# Mutations in a minibinder designed against an FMN-binding protein

The target is an FMN-binding protein from Betaproteobacteria.

Target sequence: MLFAFCTNSYAQQFYTIEEAQKAVFHEADRFKLHPIVLTNDQTSKIKKSSSTGTPIPDKRIWQVIKADKLIGWFVVDEVYGKHEFITYAVGINLDGTVRMIDIMDYRETYGYQVREESWRQQFIGKNVSASLKLDNGIDNISGATLSCKHLADGVKRVLTLYDTALKNIN

Starting binder sequence: QRSLEGMSPYELRRERFRQNRETYLEYLRRRGLSDDDFDEDAFFDLFGIDPDEELRREFREFLRDL

Predicted complex (target, then binder):
């Protein structure tokens, strides 16, 4: 029992917001919190973007600044796995492509491979038009289908937020 | 042991609905949303369930009985 529990690697948080920001945008000088109030049309687009579609809460979006210029966006979101909530981050380049995702908090017994670069790199370069579905662009992990599906849905949701509400801010 | 063995399939489904509803409401709260944002399709999808019409009917009855 106790030896199995030595999977304290299930411990709650792996990254603070600041640590994830620097991991994804190492060259940034600062991250500026971007307040957002979505219109009904924007909210509807985000809700329709995935099967679990819910708006992204306020205070979860940062402008990424280098040399006083916007170079990208950083968004923190949560999804539900099979039994636990998963906190993740999405870095978005100015052109609306995924720069990288990072898993900040993962507490599920299975599917820890979503934290590995080999799985996360599948998202790099995808945009709002890309297929971000299991079977259609994102590999599943045996025993962790819900976690993978919901993470992919979440990234689609974040890219839809970018497309409808962020891309023209420059 | 005894309480689980004493539940009918109907009672077990309703207990699962209750637990899953609590989890979905917590998901909504974490996102700054309320009970008014409850969406049946999103609920079933959160738990990987593809419900037939009978299961949807049982769930709606469960909700009415709350």
């Amino acid at each position: 029992m106790l030896f199995a529990f030595c999977t304290n690697s299930y411990a709650q948080q792996f990254y603070t917001i600041e640590e994830a920001q620097k991991a994804v945008f190492h060259e940034a000088d600062r991250f500026k919190l971007h307040p957002i109030v979505l219109t009904n049309d924007q909210t509807s687009k985000i809700k329709k973007s995935s099967s679990t579609g819910t708006p992204i809460p306020d205070k979860r979006i940062w402008q990424v600044i280098k040399a006083d210029k916007l170079i990208g966006w950083f968004v923190v979101d949560e999804v539900y796995g099979k039994h636990e909530f998963i906190t993740y981050a999405v870095g978005i380049n100015l052109d609306g492509t995924v720069r990288m995702i990072d898993i900040m908090d993962y507490r599920e017994t299975y599917g820890y491979q979503v934290r590995e670069e080999s799985w996360r790199q599948q998202f790099i370069g995808k945009n709002v038009s890309a297929s971000l579905k299991l079977d259609n662009g994102i590999d599943n992990i045996s025993g962790a289908t819900l976690s993978c599906k919901h993470l992919a849905d979440g990234v689609k949701r974040v890219l839809t937020l970018y497309d409808t509400a962020l891309k023209n801010i420059n | 042991q005894r309480s689980l063995e004493g539940m009918s399939p109907y009672e077990l489904r309703r207990e699962r609905f209750r637990q899953n509803r609590e989890t979905y409401l917590e998901y909504l709260r974490r996102r700054g949303l309320s009970d008014d944002d409850f969406d049946e399709d999103a609920f079933f999808d959160l738990f990987g369930i593809d419900p037939d019409e009978e299961l949807r009917r049982e769930f709606r009855e469960f909700l009415r009985d709350l």

All structures and binding effects are computed by a model rather than measured.

## Step 1: S to D at position 3, D to N at position 45

With these two binder mutations, predicted binding is essentially unchanged from the starting design, which remains the reference. Loop position 3 has no stable target contact either way. In helix 2, N45 keeps the hydrogen bond to target S51 but loses other contacts, including a salt bridge to target K149. Removing a negative charge near target D153 may compensate.

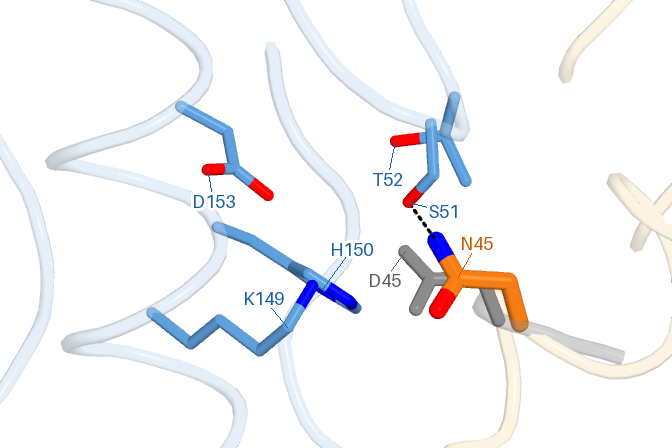
D to N at position 45, with the old side chain gray, the new one orange and target S51, K149 and D153 blue. Dashes in these pictures mark polar contacts in a single prediction; a bond that most other predictions lack is treated as absent in the text.

## Step 2: R to Q at position 31, L to Y at position 33

The calculation strongly disfavors this pair and finds no reliable binding position. In the reference, binder R31 in helix 1 forms a salt bridge with target D77 and hydrogen bonds with T54, P55 and E78, while binder loop residue L33 rests against target T54 and P55. Either mutation could be responsible.

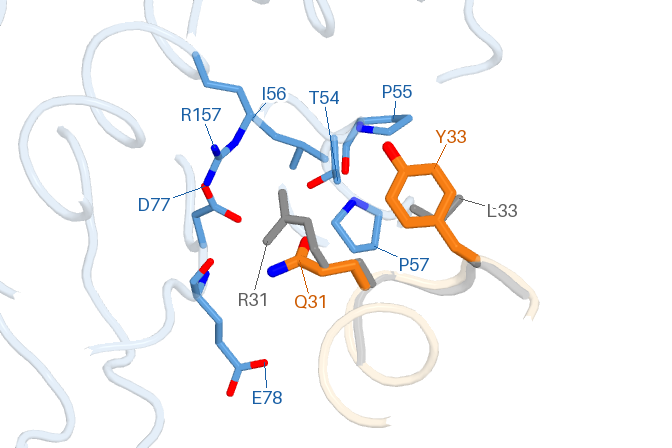
R to Q at position 31 and L to Y at position 33, overlaid on the reference pose near target T54, P55 and D77.

## Step 3: R to V at position 30, F to R at position 47

Predicted binding is greatly reduced, and the binder's placement becomes uncertain. Valine cannot reproduce the salt bridge from binder R30 to target E78, and arginine puts a charge where binder F47 meets target Y80. Both are plausible costs.

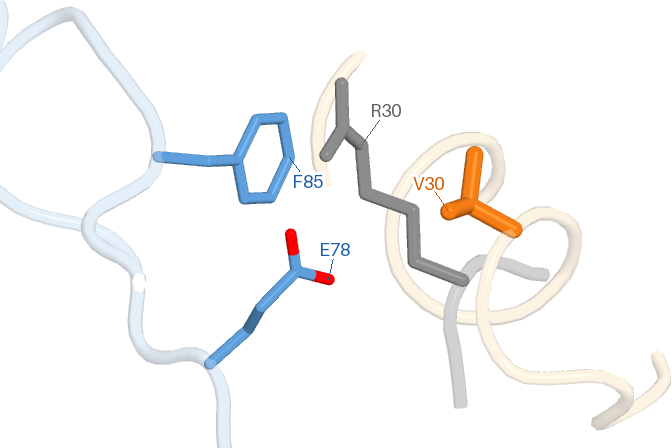
R to V at position 30, overlaid on the reference pose beside target E78 and F85.

## Step 4: D to N at position 45

On its own, this mutation leaves predicted binding about the same and is not retained. Binder N45 still touches target S51 and keeps a backbone hydrogen bond to H150. The lost salt bridge to target K149 appears dispensable, perhaps because repulsion from target D153 disappears with it.

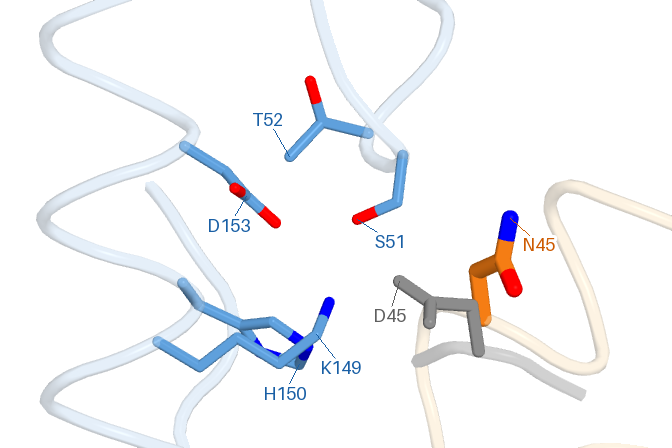
D to N at position 45, among target S51, K149, H150 and D153.

## Step 5: Y to I at position 27

Isoleucine is predicted to diminish binding. Binder Y27, in helix 1, hydrogen bonds to target T54 and lies against V79 and F85. I27 touches target T54, Y80 and F85 but lacks the hydrogen bond and the V79 contact. A branched side chain may fit this surface less well than a ring.

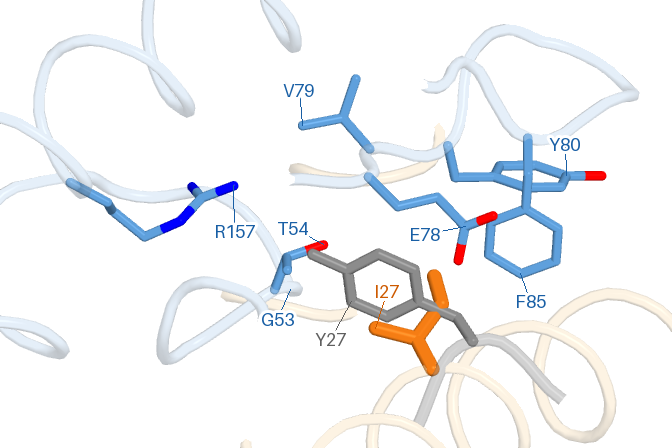
Y to I at position 27, with target T54, V79, Y80 and F85.

## Step 6: F to L at position 47

The calculation is indifferent to this helix 2 mutation, so the reference keeps F47. Phenylalanine sits against target Y80, whereas leucine only grazes Y80 and L146. The ring seems inessential here, though new contacts elsewhere, such as binder L46 with target T52, may mask its loss.

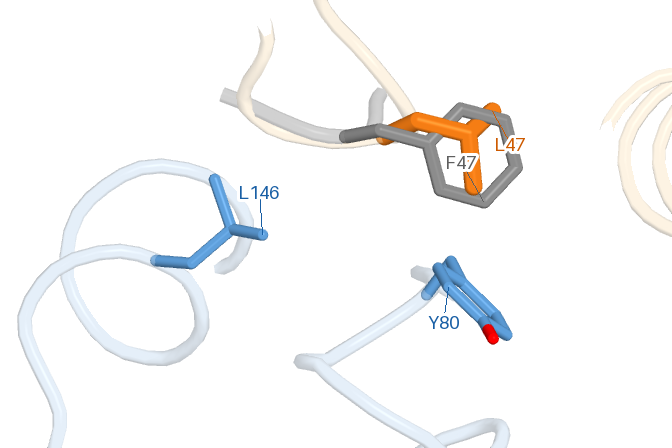
F to L at position 47, near target Y80 and L146.

## Step 7: R to M at position 31, L to Q at position 33

Predicted binding is improved, and this variant becomes the reference. Binder M31 trades arginine's hydrogen bonds and salt bridge for packing against target P55, P57 and E78. Binder Q33 stays against target P55, and binder A42 gains contact with target T54. Methionine may suit the nonpolar prolines while removing a positive charge near target R157, but this step cannot separate the two mutations.

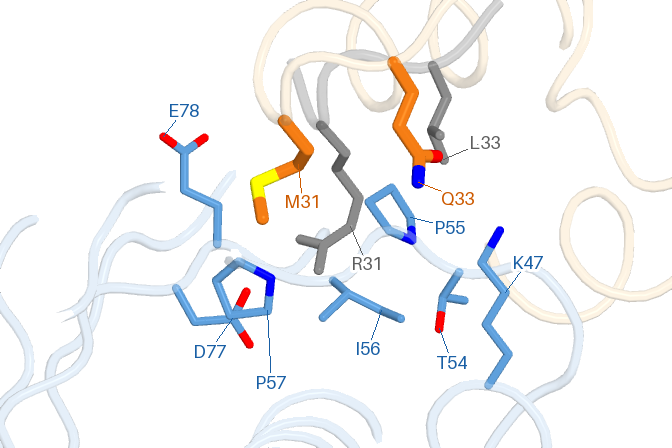
R to M at position 31 and L to Q at position 33, with target T54, P55, P57 and E78.

## Step 8: Y to L at position 27

Leucine is strongly disfavored by the calculation, which yields no dependable complex. In the reference, binder Y27 spans target P55, E78, V79 and F85 and hydrogen bonds to the E78 backbone. As with isoleucine, hydrophobicity alone seems a poor substitute for a broad ring.

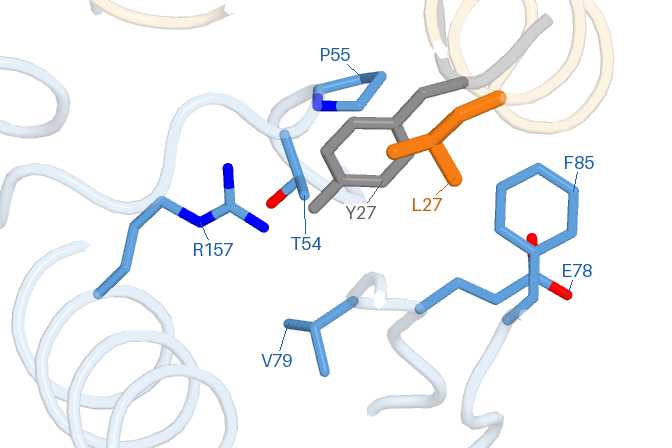
Y to L at position 27, beside target P55, E78, V79 and F85.

## Step 9: T to I at position 23, M to N at position 31

Together these mutations sharply reduce predicted binding and leave the pose unresolved. In the reference, binder T23 in helix 1 contacts target Y80, and binder M31 covers target P55 and P57. Short, polar asparagine may be unable to replace that packing, although isoleucine could also contribute.

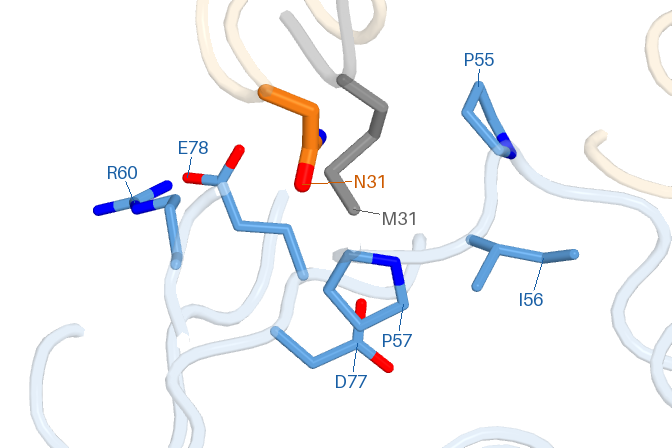
M to N at position 31, near target P55, P57 and E78.

## Step 10: Y to F at position 27

Phenylalanine is predicted to boost binding and is carried into the reference. Without the hydroxyl, binder F27 loses the hydrogen bond to target E78, keeps V79 and F85, and now meets T52 and T54. Binder M31 moves from the target prolines to T54. A fully nonpolar ring may settle better between the target's loop and strands.

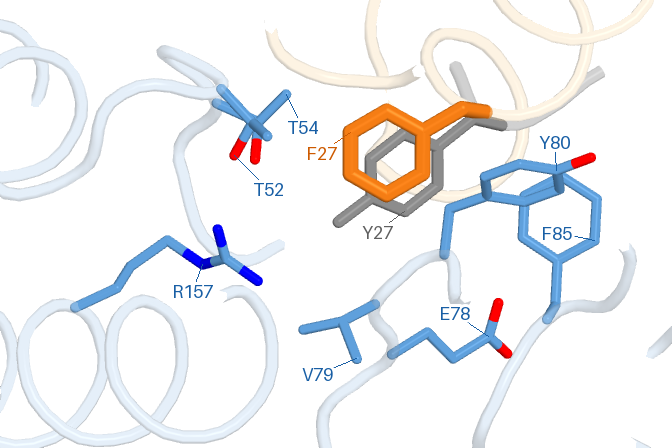
Y to F at position 27, among target T52, T54, V79 and F85.

## Step 11: R to E at position 30

Predicted binding is greatly reduced by this charge reversal, with no trustworthy placement. Binder R30, in helix 1, pairs with target E78, lies against F85 and makes a backbone hydrogen bond to R60. Glutamate probably turns the attraction to E78 into repulsion.

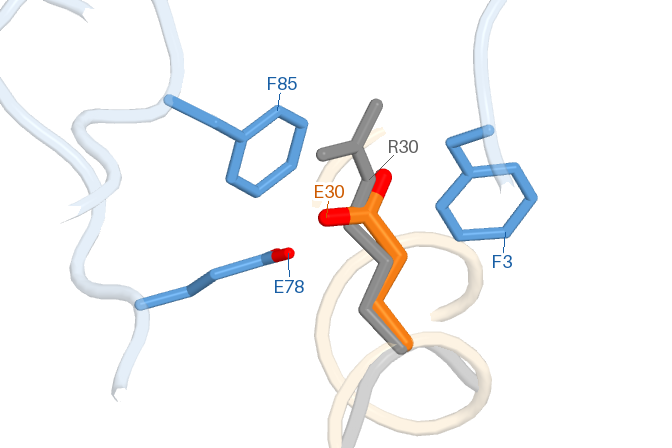
R to E at position 30, overlaid on the reference pose near target E78 and F85.

## Step 12: L to M at position 46

This helix 2 mutation is favored by the calculation and joins the reference. Both side chains contact target Y80. Elsewhere, binder M31 gains target I56, while binder A42 loses target T52. Flexible methionine may adapt better to the tyrosine ring, but the contacts do not clearly explain the gain.

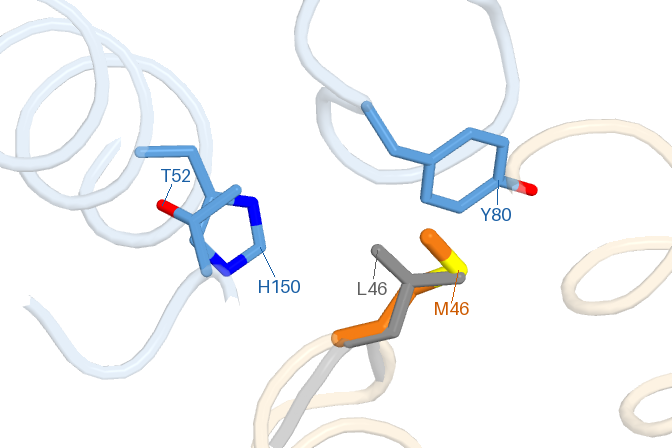
L to M at position 46, with target T52, Y80 and H150.

## Step 13: F to W at position 27, M to E at position 31

The pair is predicted to diminish binding severely, and no convincing pose emerges. Tryptophan may be too large for the space binder F27 fills, while glutamate brings charge to where binder M31 meets target T54, I56 and P57. Their separate effects are unknown.

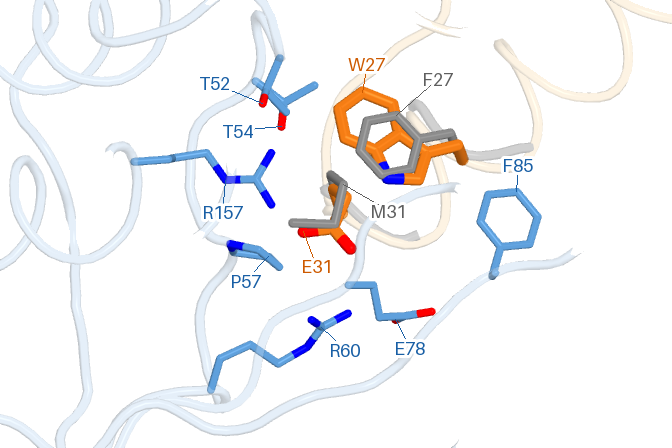
F to W at position 27 and M to E at position 31, overlaid on the reference pose with target T54, P57 and F85.

## Step 14: D to Q at position 45, F to W at position 47

Predicted binding is reduced. Binder Q45 loses the hydrogen bond to target S51 and the salt bridge to K149, while binder W47 still contacts target Y80. Asparagine tolerates the same losses in step 4, so added bulk at either position may be the cause.

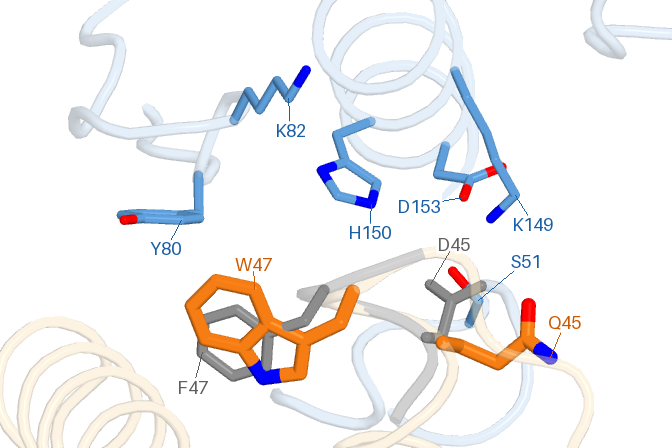
D to Q at position 45 and F to W at position 47, beside target S51, Y80 and K149.

## Step 15: R to F at position 30

The calculation strongly disfavors phenylalanine here and cannot place the binder reliably. A ring could in principle lie against target F85, as arginine does, but cannot form a salt bridge with target E78. With the valine and glutamate variants, this suggests that the positive charge matters.

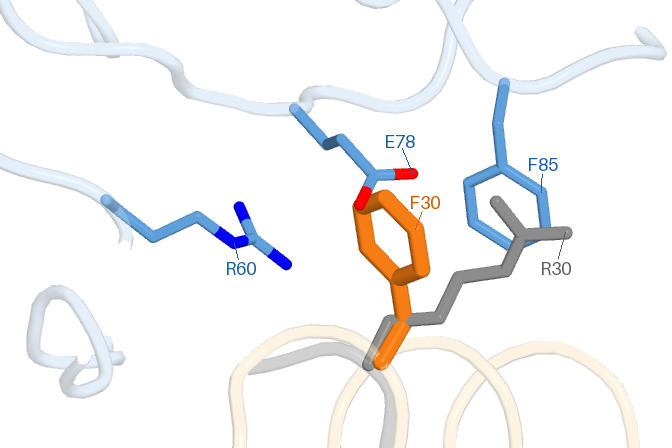
R to F at position 30, overlaid on the reference pose with target R60, E78 and F85.

## Step 16: Q to L at position 33

Restoring the original leucine reduces predicted binding. Both residues touch target T54 and P55, but only glutamine hydrogen bonds to target K47. Binder M31 also loses contact with target T54. Glutamine thus appears useful in its own right in this reference, probably through its amide.

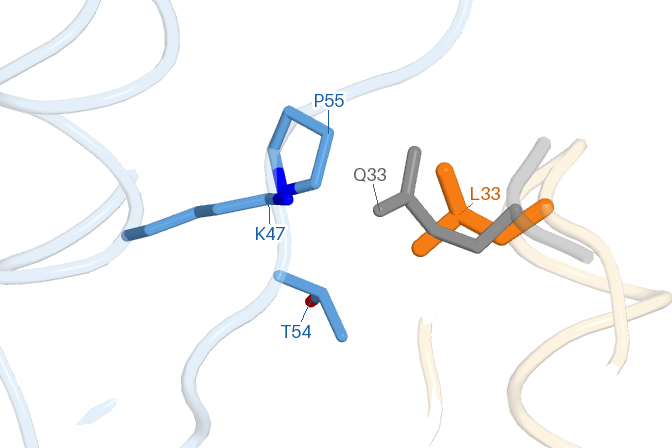
Q to L at position 33, near target K47, T54 and P55.

## Step 17: T to I at position 23

Made alone, this mutation is disfavored by the calculation. Contact with target Y80 persists, but binder R30 loses its backbone hydrogen bond to target R60, and binder M31 exchanges target T54 and I56 for P55. The larger side chain may nudge helix 1 out of its preferred fit.

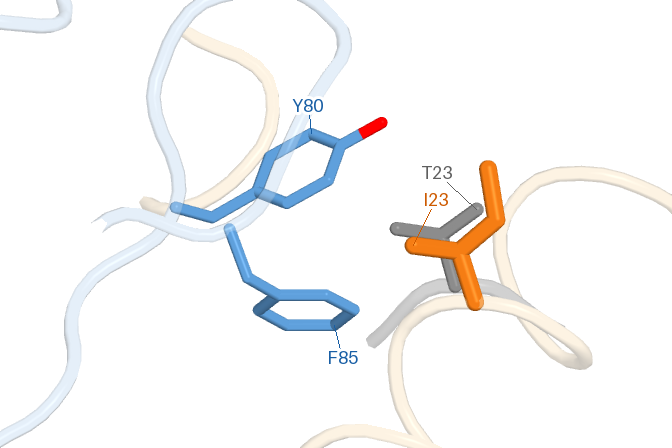
T to I at position 23, beside target Y80 and F85.

## Step 18: F to A at position 27

Alanine is predicted to diminish binding greatly. Binder A27 retains only target F85, losing T52, T54 and V79. The binder shifts, and its D37 loses a salt bridge to target K47, which suggests that the ring anchors the wider interface.

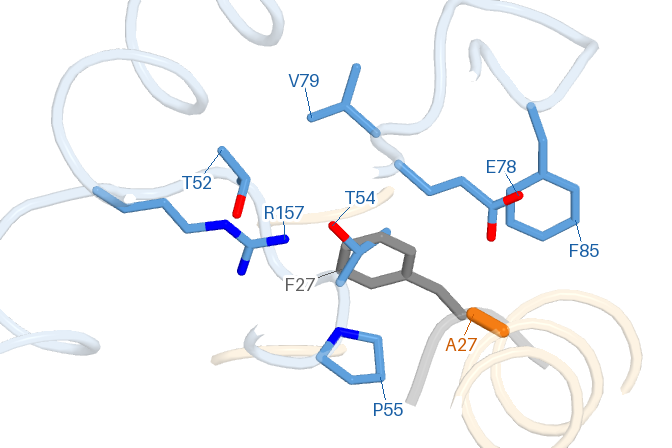
F to A at position 27, with target T52, T54, V79 and F85.

## The final design

The best design is the reference from step 12, whose predicted binding is greatly improved over the start. It carries Y to F at position 27, R to M at position 31, L to Q at position 33 and L to M at position 46.

Final binder sequence: QRSLEGMSPYELRRERFRQNRETYLEFLRRMGQSDDDFDEDAFFDMFGIDPDEELRREFREFLRDL

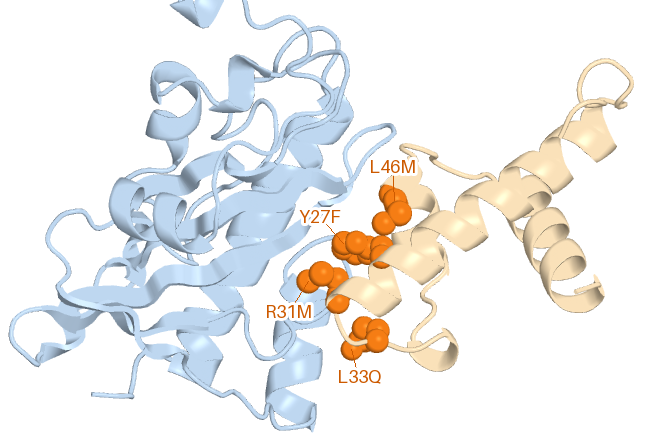
The whole final complex, with the target pale blue, the binder pale orange and side chains that differ from the start as orange spheres.

## What the predictions favor against this target

The predictions favor an interface centered on binder helix 1. Position 27 does best with phenylalanine, against target T52, T54, V79 and F85, and position 30 with arginine, paired with target E78. Methionine at position 31, along target T54, I56 and P57, is favored together with glutamine at position 33, which hydrogen bonds to target K47.

Around target Y80, the calculation prefers threonine to isoleucine at binder position 23 and methionine to leucine at position 46. It is more tolerant at position 47, accepting phenylalanine or leucine, and at position 45, accepting aspartate or asparagine.

The predictions argue against aliphatic side chains at position 27, loss of the positive charge at position 30, and leucine at position 33. Glutamine, asparagine or glutamate at position 31, tryptophan at position 27 or 47, and arginine at position 47 also warrant caution, although each appears only within a disfavored pair.